Mutating an antibody Fv against the sulfur carrier protein TusA

Target, TusA from Actinobacillus pleuropneumoniae serotype 5b: MTDIKIDQTLDTLGLRCPEPVMLTRKTIRNMAEGEVLLIVADDPATTRDISSFCEFMDHQLLNSETENTPYRYWVKKGL

Starting Fv: VH: QVQLVQSGAEVKKPGASVKVSCKAFGYTFTNNNMHWVRQAPGQGLEWVGWIIPLVGFTNYAQKFQGRVTMTRDTSISTAYMELSRLRSDDTAVYYCARTNIYILALDIWGQGTMVTVSS VL: DIQMTQSPSSVSASVGDRVTIACRASESISGFLNWYQQRPGKAPQLLIYAASNLQSGVPSRFSGSGSGTDFTLTINSLQPEDFATYYCQQRYSSPVTFGGGTKLEIK

Co-folded model of the target and the binder:
């Protein structure tokens, strides 16, 4: 976790579906391939929705911390 | 050095609007949410809302919905808070403060902008 | 909304004393509580994040503890520059809320 280089961050604490995933998509669209986004969230739906988003869009979920809030997701932009 | 520098004090009449600016130095402006917090004379801290500078998305305290607008200009690393239909109980010092996303705390604060609303 | 209740609202103490300030959340915020110090006429400054972690540059005489709903800030060996108002703040959920503050006066 501490060894992952982070290029962009997105803090979605307090937001609920669909806002965290929508903002994730908007943020990643403006990133370069291979760059890493750190997402912070507290919506339980993100534990499924971020993973699904990465699979659908061919991004790589490098790591996640979802045992307790806040949740953290490290997403590497694919393609 | 990391710092936030706010615009100067304002005196307004009831019913007017005020726009406070907050310019960021020494860090990547778009990587941290910017909060606005106010403090009436002799009172505690009251959260007004935040903005995600990269995408312009905002979240406001219910008390200020419909009267507050938070914006930013990323080309000059500056956040803005505009409060409309001012009344005397809006008299306060208004602070901007950034979230450090790694610690989830307001680690850098602006110096504050006094807004006085009086007839 | 999560309400944050601080006690006491003010305290007087002498240099060298140990002072403890309490903060209670209306529902569990796990450990996502921050402490700020505000000196008269100045902006607040971060002291402690995530209940117990000292911000860089904060003297080791400051410490925080707690989890769930009950949190404390402790100042060991009070110094003259510690005269200030202290605020707790939860960052667990929206809206962000602060405690009402504890004013620390040095005798």
């Amino acid at each position: 976790m501490t060894d992952i280089k982070i290029d962009q961050t997105l803090d979605t604490l307090g937001l609920r579906c669909p806002e965290p995933v929508m903002l994730t998509r908007k943020t990643i669209r403006n990133m370069a391939e291979g760059e890493v986004l750190l997402i912070v969230a507290d919506d339980p739906a993100t534990t499924r929705d971020i993973s699904s988003f990465c699979e659908f869009m061919d991004h790589q979920l490098l790591n996640s911390e979802t045992e307790n809030t806040p949740y953290r997701y490290w997403v590497k932009k694919g393609l | 050095q990391v710092q936030l520098v706010q615009s100067g004090a304002e005196v307004k009449k009831p019913g007017a609007s005020v726009k406070v600016s907050c310019k960021a130095f020494g860090y990547t402006f778009t990587n941290n949410n910017m909060h606005w917090v106010r403090q009436a004379p002799g009172q505690g801290l009251e959260w007004v809302g935040w903005i995600i500078p990269l995408v312009g998305f905002t979240n406001y305290a219910q008390k200020f919905q419909g009267r507050v607008t938070m914006t930013r200009d990323t080309s000059i690393s500056t956040a803005y808070m505009e409060l409309s239909r001012l009344r005397s109980d809006d008299t306060a010092v208004y602070y901007c403060a950034r979230t450090n996303i790694y610690i989830l705390a307001l680690d850098i604060w602006g110096q504050g902008t006094m807004v006085t609303v009086s007839s | 909304d999560i309400q944050m209740t601080q006690s006491p609202s003010s305290v007087s103490a002498s240099v060298g004393d140990r002072v403890t300030i309490a903060c209670r959340a209306s529902e569990s915020i796990s450990g996502f509580l921050n402490w700020y110090q505000q000196r008269p006429g100045k902006a607040p400054q971060l002291l402690i994040y995530a209940a117990s972690n000292l911000q860089s540059g904060v003297p080791s005489r400051f410490s925080g503890s707690g989890s769930g709903t009950d949190f404390t800030l402790t100042i060991n060996s009070l110094q003259p520059e510690d005269f200030a108002t202290y605020y707790c703040q939860q960052r667990y959920s929206s809206p962000v809320t602060f405690g009402g503050g504890t004013k620390l006066e040095i005798k």

The site on TusA centered on a strand, Thr9 to Asp11, and the following loop through Leu15. On one side lay a helix bearing Glu19, Leu23, Lys26 and Thr27; on the other lay the strand residues Leu38, Val40 and Arg72 and the loop from Asn68 to Pro70. Antibody residues are marked HC (heavy chain) or LC (light chain) and numbered sequentially along each chain; unmarked residues belong to TusA.

Each design was made from the best one so far, called the parent, and compared with it. All structures were modeled, and every outcome was a prediction from those models, not a measurement.

1. HC V55D + LC F32N was strongly disfavored by the calculation. In the parent, HC Val55 lay against Lys26, and LC Phe32 covered Thr69 and Pro70. The mutant could not be placed reliably on TusA, so its contacts were unknown. Both mutations replaced nonpolar surface with small polar groups that are costly to bury, a plausible cause, though neither could be blamed individually.

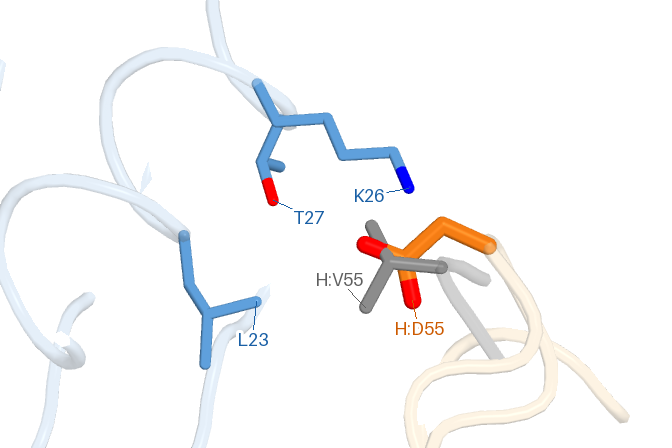
HC V55D is shown with TusA Leu23, Lys26 and Thr27, with the old side chain in gray, the new one in orange and target residues in blue. Here and below, any dashes link polar atoms that lie close in one sampled model; the discussion ignores those that don't recur across predictions.

2. The calculation also heavily disfavored HC F57H + LC R91F. HC Phe57 had rested on Leu15, Glu19 and Leu23, while LC Arg91 had formed a salt bridge with Asp11 and touched Leu13. No trustworthy complex emerged. Phenylalanine cannot pair with a carboxylate as arginine does, and histidine is a more polar neighbor for leucines, so either change may have contributed.

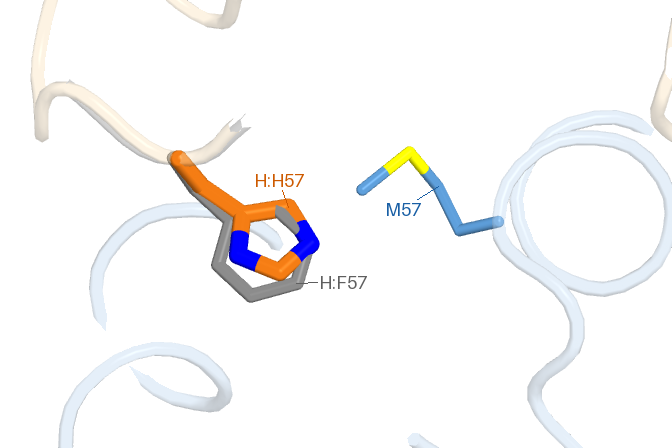
HC F57H is shown with TusA Met57, with the old binder superimposed on the new pose.

3. HC W50N + HC L104F was disfavored by a wide margin. The parent's HC Trp50 packed against Leu15, and HC Leu104 sat among Leu13, Val40 and Pro70. The binding geometry again became uncertain. Asparagine offers little of an indole's broad surface, and phenylalanine may have been too bulky for the space that leucine filled.

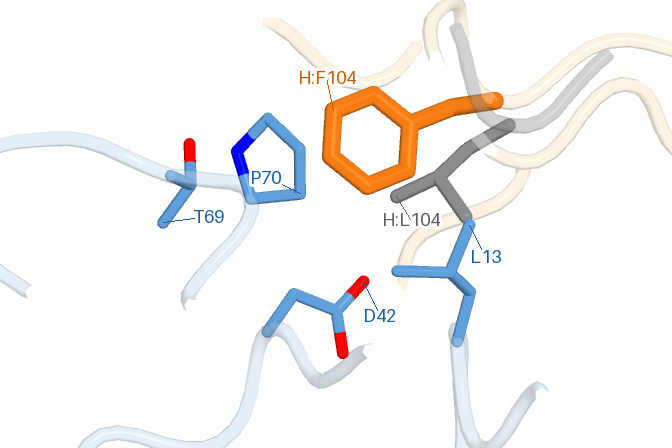
HC L104F is shown with TusA Leu13, Asp42, Thr69 and Pro70, with the old binder overlaid on the new pose.

4. The calculation was essentially indifferent to HC I101V + LC A51V, and the parent was kept. HC Ile101, in CDR-H3, had contacted Thr9, Leu10, Asp11 and Val40 and made a backbone hydrogen bond to Arg72. Valine, shorter by a carbon, retained only Thr9. LC position 51 made no consistent contact in either form. Elsewhere, Thr27 passed from HC Leu54 to HC Val55, and LC Phe32 reached Leu13. The isoleucine's extra contacts were apparently dispensable or compensated.

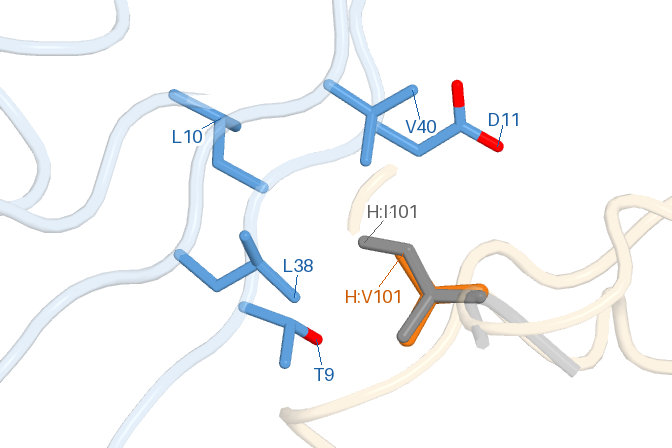
HC I101V is shown beside TusA Thr9, Leu10, Asp11, Leu38 and Val40.

5. HC F57R + HC I101V was sharply disfavored. The model gave no dependable arrangement of the complex. Because the valine had been tolerated in design 4, suspicion fell on the arginine, which put a long, charged side chain where HC Phe57 had covered Leu15 and Leu23. Any attraction to nearby Glu19 seemed insufficient to compensate.

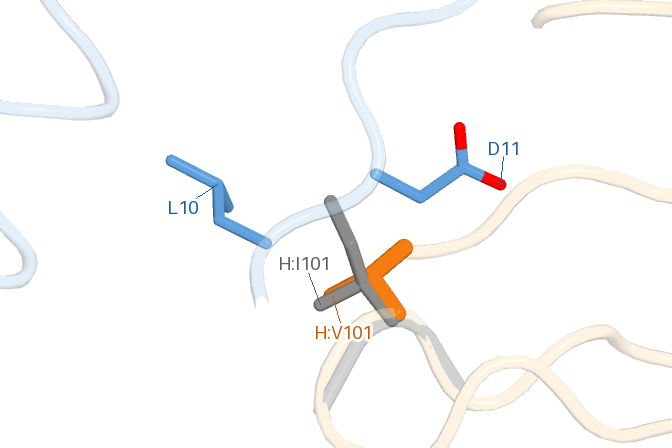
HC I101V is shown with TusA Leu10 and Asp11, with the old binder aligned to the new pose.

6. HC V55F + HC I101V was disfavored by the calculation. HC Phe55 kept the Lys26 contact and added Thr27, and HC Val101 touched Thr9 and Leu38. LC Ser94 gained a backbone hydrogen bond to Asp42, but HC Leu54 lost Thr27 and HC Leu104 lost Leu13. The ring may have merely taken over a neighbor's contact while packing loosened around CDR-H3.

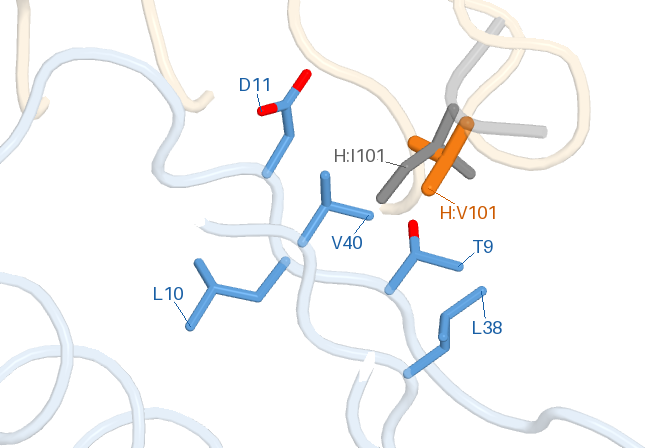
HC I101V is drawn among TusA Thr9, Leu10, Asp11, Leu38 and Val40.

7. The triple mutant HC N31V + HC V55G + HC F57Y was strongly disfavored. HC Asn31 had hydrogen-bonded to Gln8 and, through its backbone, to Thr9, while the other two positions had faced the helix. With no credible model of the new complex, only chemistry offered clues. Valine has no side-chain hydrogen-bonding group, glycine leaves no side chain to meet Lys26, and tyrosine adds a hydroxyl near leucines.

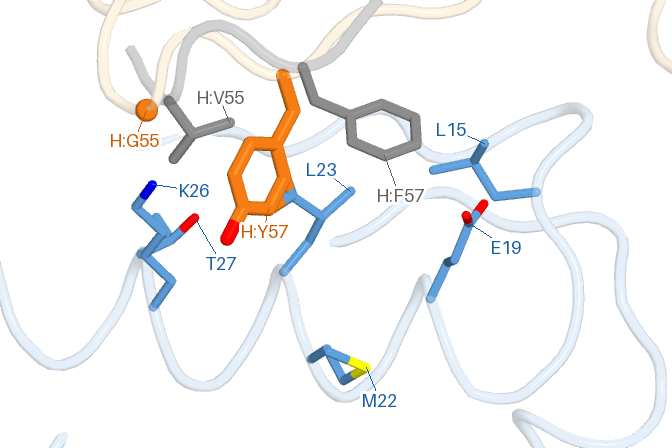
HC F57Y + HC V55G is shown with TusA Leu15, Glu19, Met22, Leu23, Lys26 and Thr27.

8. HC I101V + LC Y92S was favored by the calculation and became the parent. HC Val101 lay against Thr9 and Val40, and LC Ser92, like the tyrosine before it, only grazed Asp42 and Thr69. HC Leu54 gained Asn30 and HC Phe57 gained Met22, while LC Arg91 lost Leu13. Comparison with design 4 pointed toward the serine, perhaps because removing a bulky ring let the Fv settle differently. Its local contacts did not explain the gain.

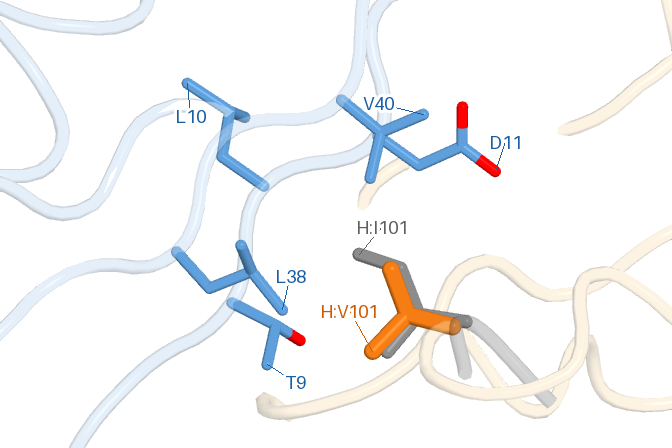
HC I101V appears with TusA Thr9, Leu10, Asp11, Leu38 and Val40.

9. HC V55E + LC R91H was heavily disfavored. HC Glu55 formed a salt bridge with Lys26 and reached Leu23, but LC His91 lost the salt bridge to Asp11 and only skimmed the target. HC Trp50 and HC Asn59 gained hydrogen bonds to the backbone at Leu13 and Gly14, while several HC contacts with Gln8 and Leu10 disappeared. Salt bridges were apparently not interchangeable here: histidine, shorter and mostly neutral, probably served Asp11 poorly, although a cost from the glutamate could not be excluded.

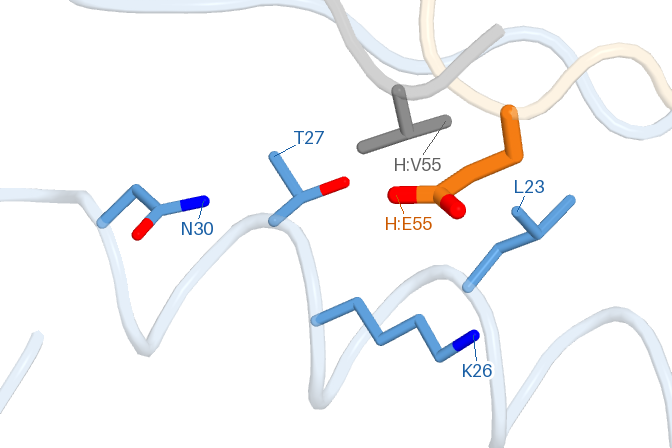
HC V55E is shown against TusA Leu23, Lys26, Thr27 and Asn30.

10. The calculation strongly disfavored HC N31T + LC R91M. The parent's HC Asn31 had engaged Gln8 and Thr9, and LC Arg91 had paired with Asp11; the mutant found no convincing placement. Methionine retains much of arginine's length without its charge. Together with designs 2 and 9, this suggested that the charge mattered, though each of those designs also carried a second mutation, as this one did.

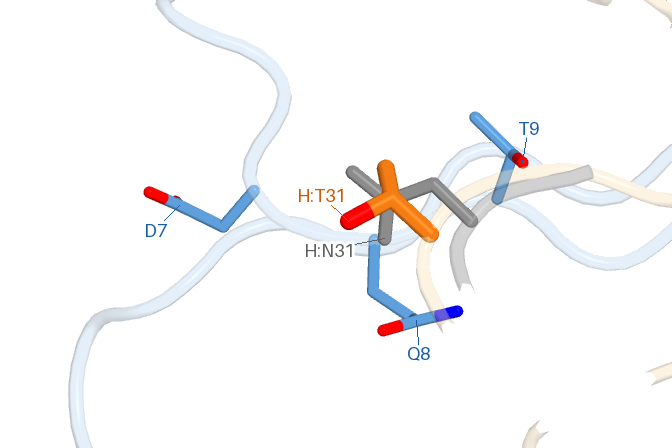
HC N31T is shown near TusA Asp7, Gln8 and Thr9.

11. HC N31G + HC V55F was slightly favored, and both mutations were carried forward. HC Gly31 gave up Gln8 but kept the backbone hydrogen bond to Thr9, which needs no side chain. HC Phe55 spread across Leu23, Lys26 and Thr27, where valine had met only Lys26. HC Trp50 gained a hydrogen bond to the Leu13 backbone and the LC reached Asn68 and Arg72, while other HC contacts with Gln8 and Leu10 were lost. The same phenylalanine had not reached Leu23 in the disfavored design 6, so its value seemed to depend on context.

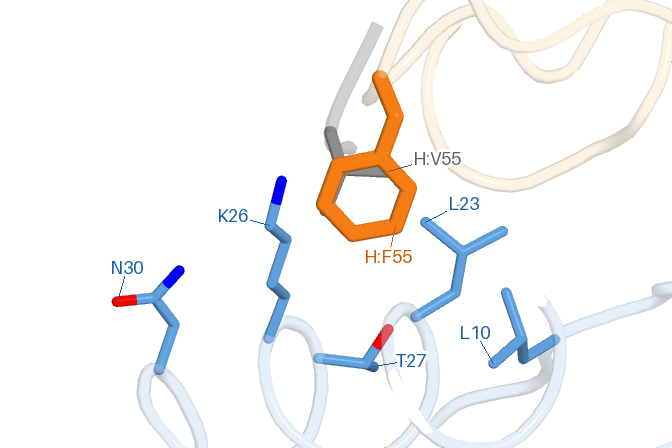
HC V55F is shown with TusA Leu10, Leu23, Lys26, Thr27 and Asn30.

12. HC T99N + HC Y102K + LC S30N was favored by a small margin and became the parent. HC Thr99 had hardly reached Asp11, whereas asparagine hydrogen-bonded to it. HC Lys102 preserved the tyrosine's contacts with Ile6 and Thr9, presumably through its aliphatic stem, and LC Asn30 sat more loosely at Asn68 than serine had. The added donor for Asp11 was the most visible explanation, but it was not tested alone.

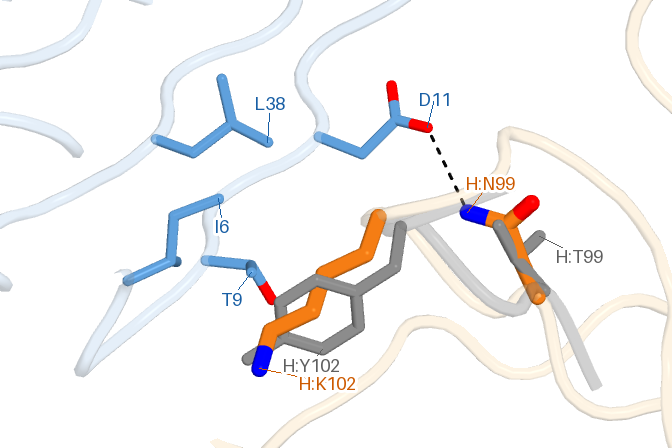
HC Y102K + HC T99N is shown with TusA Ile6, Thr9, Asp11 and Leu38.

13. The calculation disfavored LC F32D + LC S94H. LC Asp32 stayed on Pro70 and replaced packing against Arg72 with a salt bridge. LC His94 kept the serine's contacts, adding Gly14 and a hydrogen bond to the Leu13 backbone. However, HC Trp50 lost its own bond to that backbone, HC Asn33 lost its bond to the Asp11 backbone, and CDR-H2 packing was rearranged. The new polar interactions may have come at the expense of established ones.

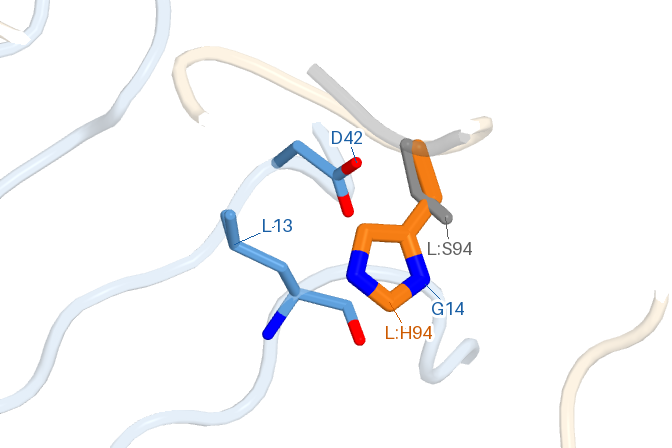
LC S94H is shown beside TusA Leu13, Gly14 and Asp42.

14. HC L54N + HC F57T was favored by the calculation and replaced the parent. HC position 54 had no persistent contact before or after. HC Thr57 held Leu15 and Leu23 but released Glu19, while HC Asn33 gained packing on Asp11 and HC Leu104 on Pro70. An aromatic ring was therefore unnecessary at HC position 57. Threonine, more compact than the histidine, arginine and tyrosine tried earlier, may have allowed closer seating, though replacing an unengaged leucine could also have helped.

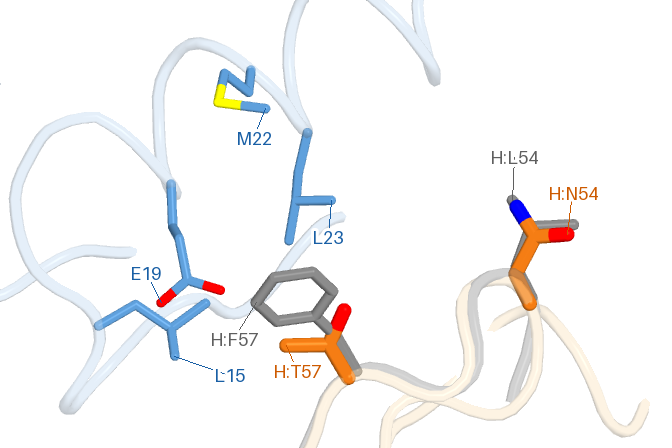
HC F57T + HC L54N is shown with TusA Leu15, Glu19, Met22 and Leu23.

15. HC V101L + LC N30S was neither appreciably favored nor disfavored, so the parent stood. HC Leu101 kept Thr9 and added a backbone hydrogen bond to it but left Asp11, and LC Ser30 merely brushed Asn68 and Thr69. HC Gly31 and HC Asn33 lost their hold on the strand, while HC Trp50 reached Thr12 and HC Leu104 reached Asp11. Gains and losses appeared to cancel.

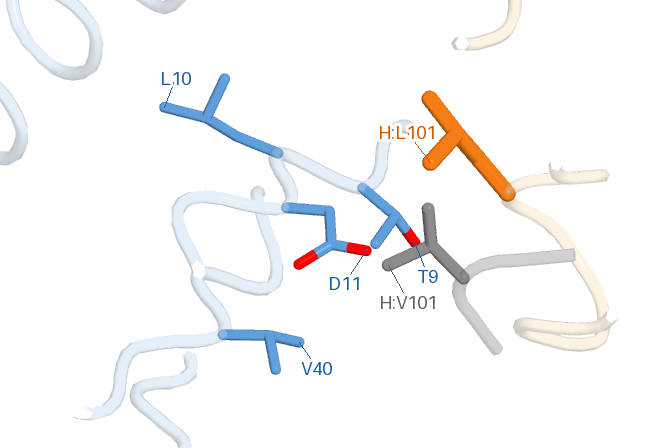
HC V101L is shown with TusA Thr9, Leu10, Asp11 and Val40.

Design 14 was the best overall. It was strongly favored over the starting Fv, and its interface was predicted with confidence. It carried HC N31G + L54N + V55F + F57T + T99N + I101V + Y102K and LC S30N + Y92S.

Final Fv: VH: QVQLVQSGAEVKKPGASVKVSCKAFGYTFTGNNMHWVRQAPGQGLEWVGWIIPNFGTTNYAQKFQGRVTMTRDTSISTAYMELSRLRSDDTAVYYCARNNVKILALDIWGQGTMVTVSS VL: DIQMTQSPSSVSASVGDRVTIACRASESINGFLNWYQQRPGKAPQLLIYAASNLQSGVPSRFSGSGSGTDFTLTINSLQPEDFATYYCQQRSSSPVTFGGGTKLEIK

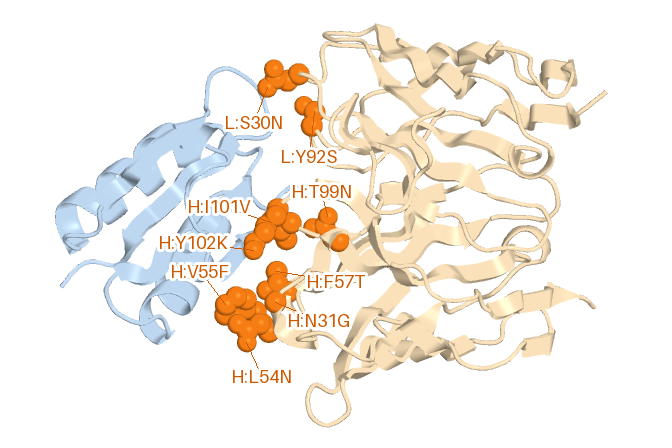
The whole final complex is shown with TusA in pale blue, the Fv in pale orange and the side chains that differ from the start as orange spheres.

The predictions favored a binder that surrounded Asp11 with polar partners: a salt bridge from LC Arg91, a hydrogen bond from HC Asn99, and another from HC Asn33 to its backbone. Along the same strand, they accepted glycine at HC position 31 and an aliphatic side chain at HC position 101.

Around this center, the favored designs kept HC Trp50 on Leu15, HC Leu104 on Val40 and LC Phe32 on Pro70. In the best model, the helix was met by a broad HC Phe55 beside a compact HC Thr57, and the small LC Ser92 hydrogen-bonded to Thr69.

The changes to avoid, by these predictions, were removing the arginine at LC position 91, placing an acid at HC position 55 or a large polar side chain at HC position 57, and exchanging HC Trp50 or LC Phe32 for small polar residues. Because the mutations always came in groups, each of these preferences was an inference from combinations.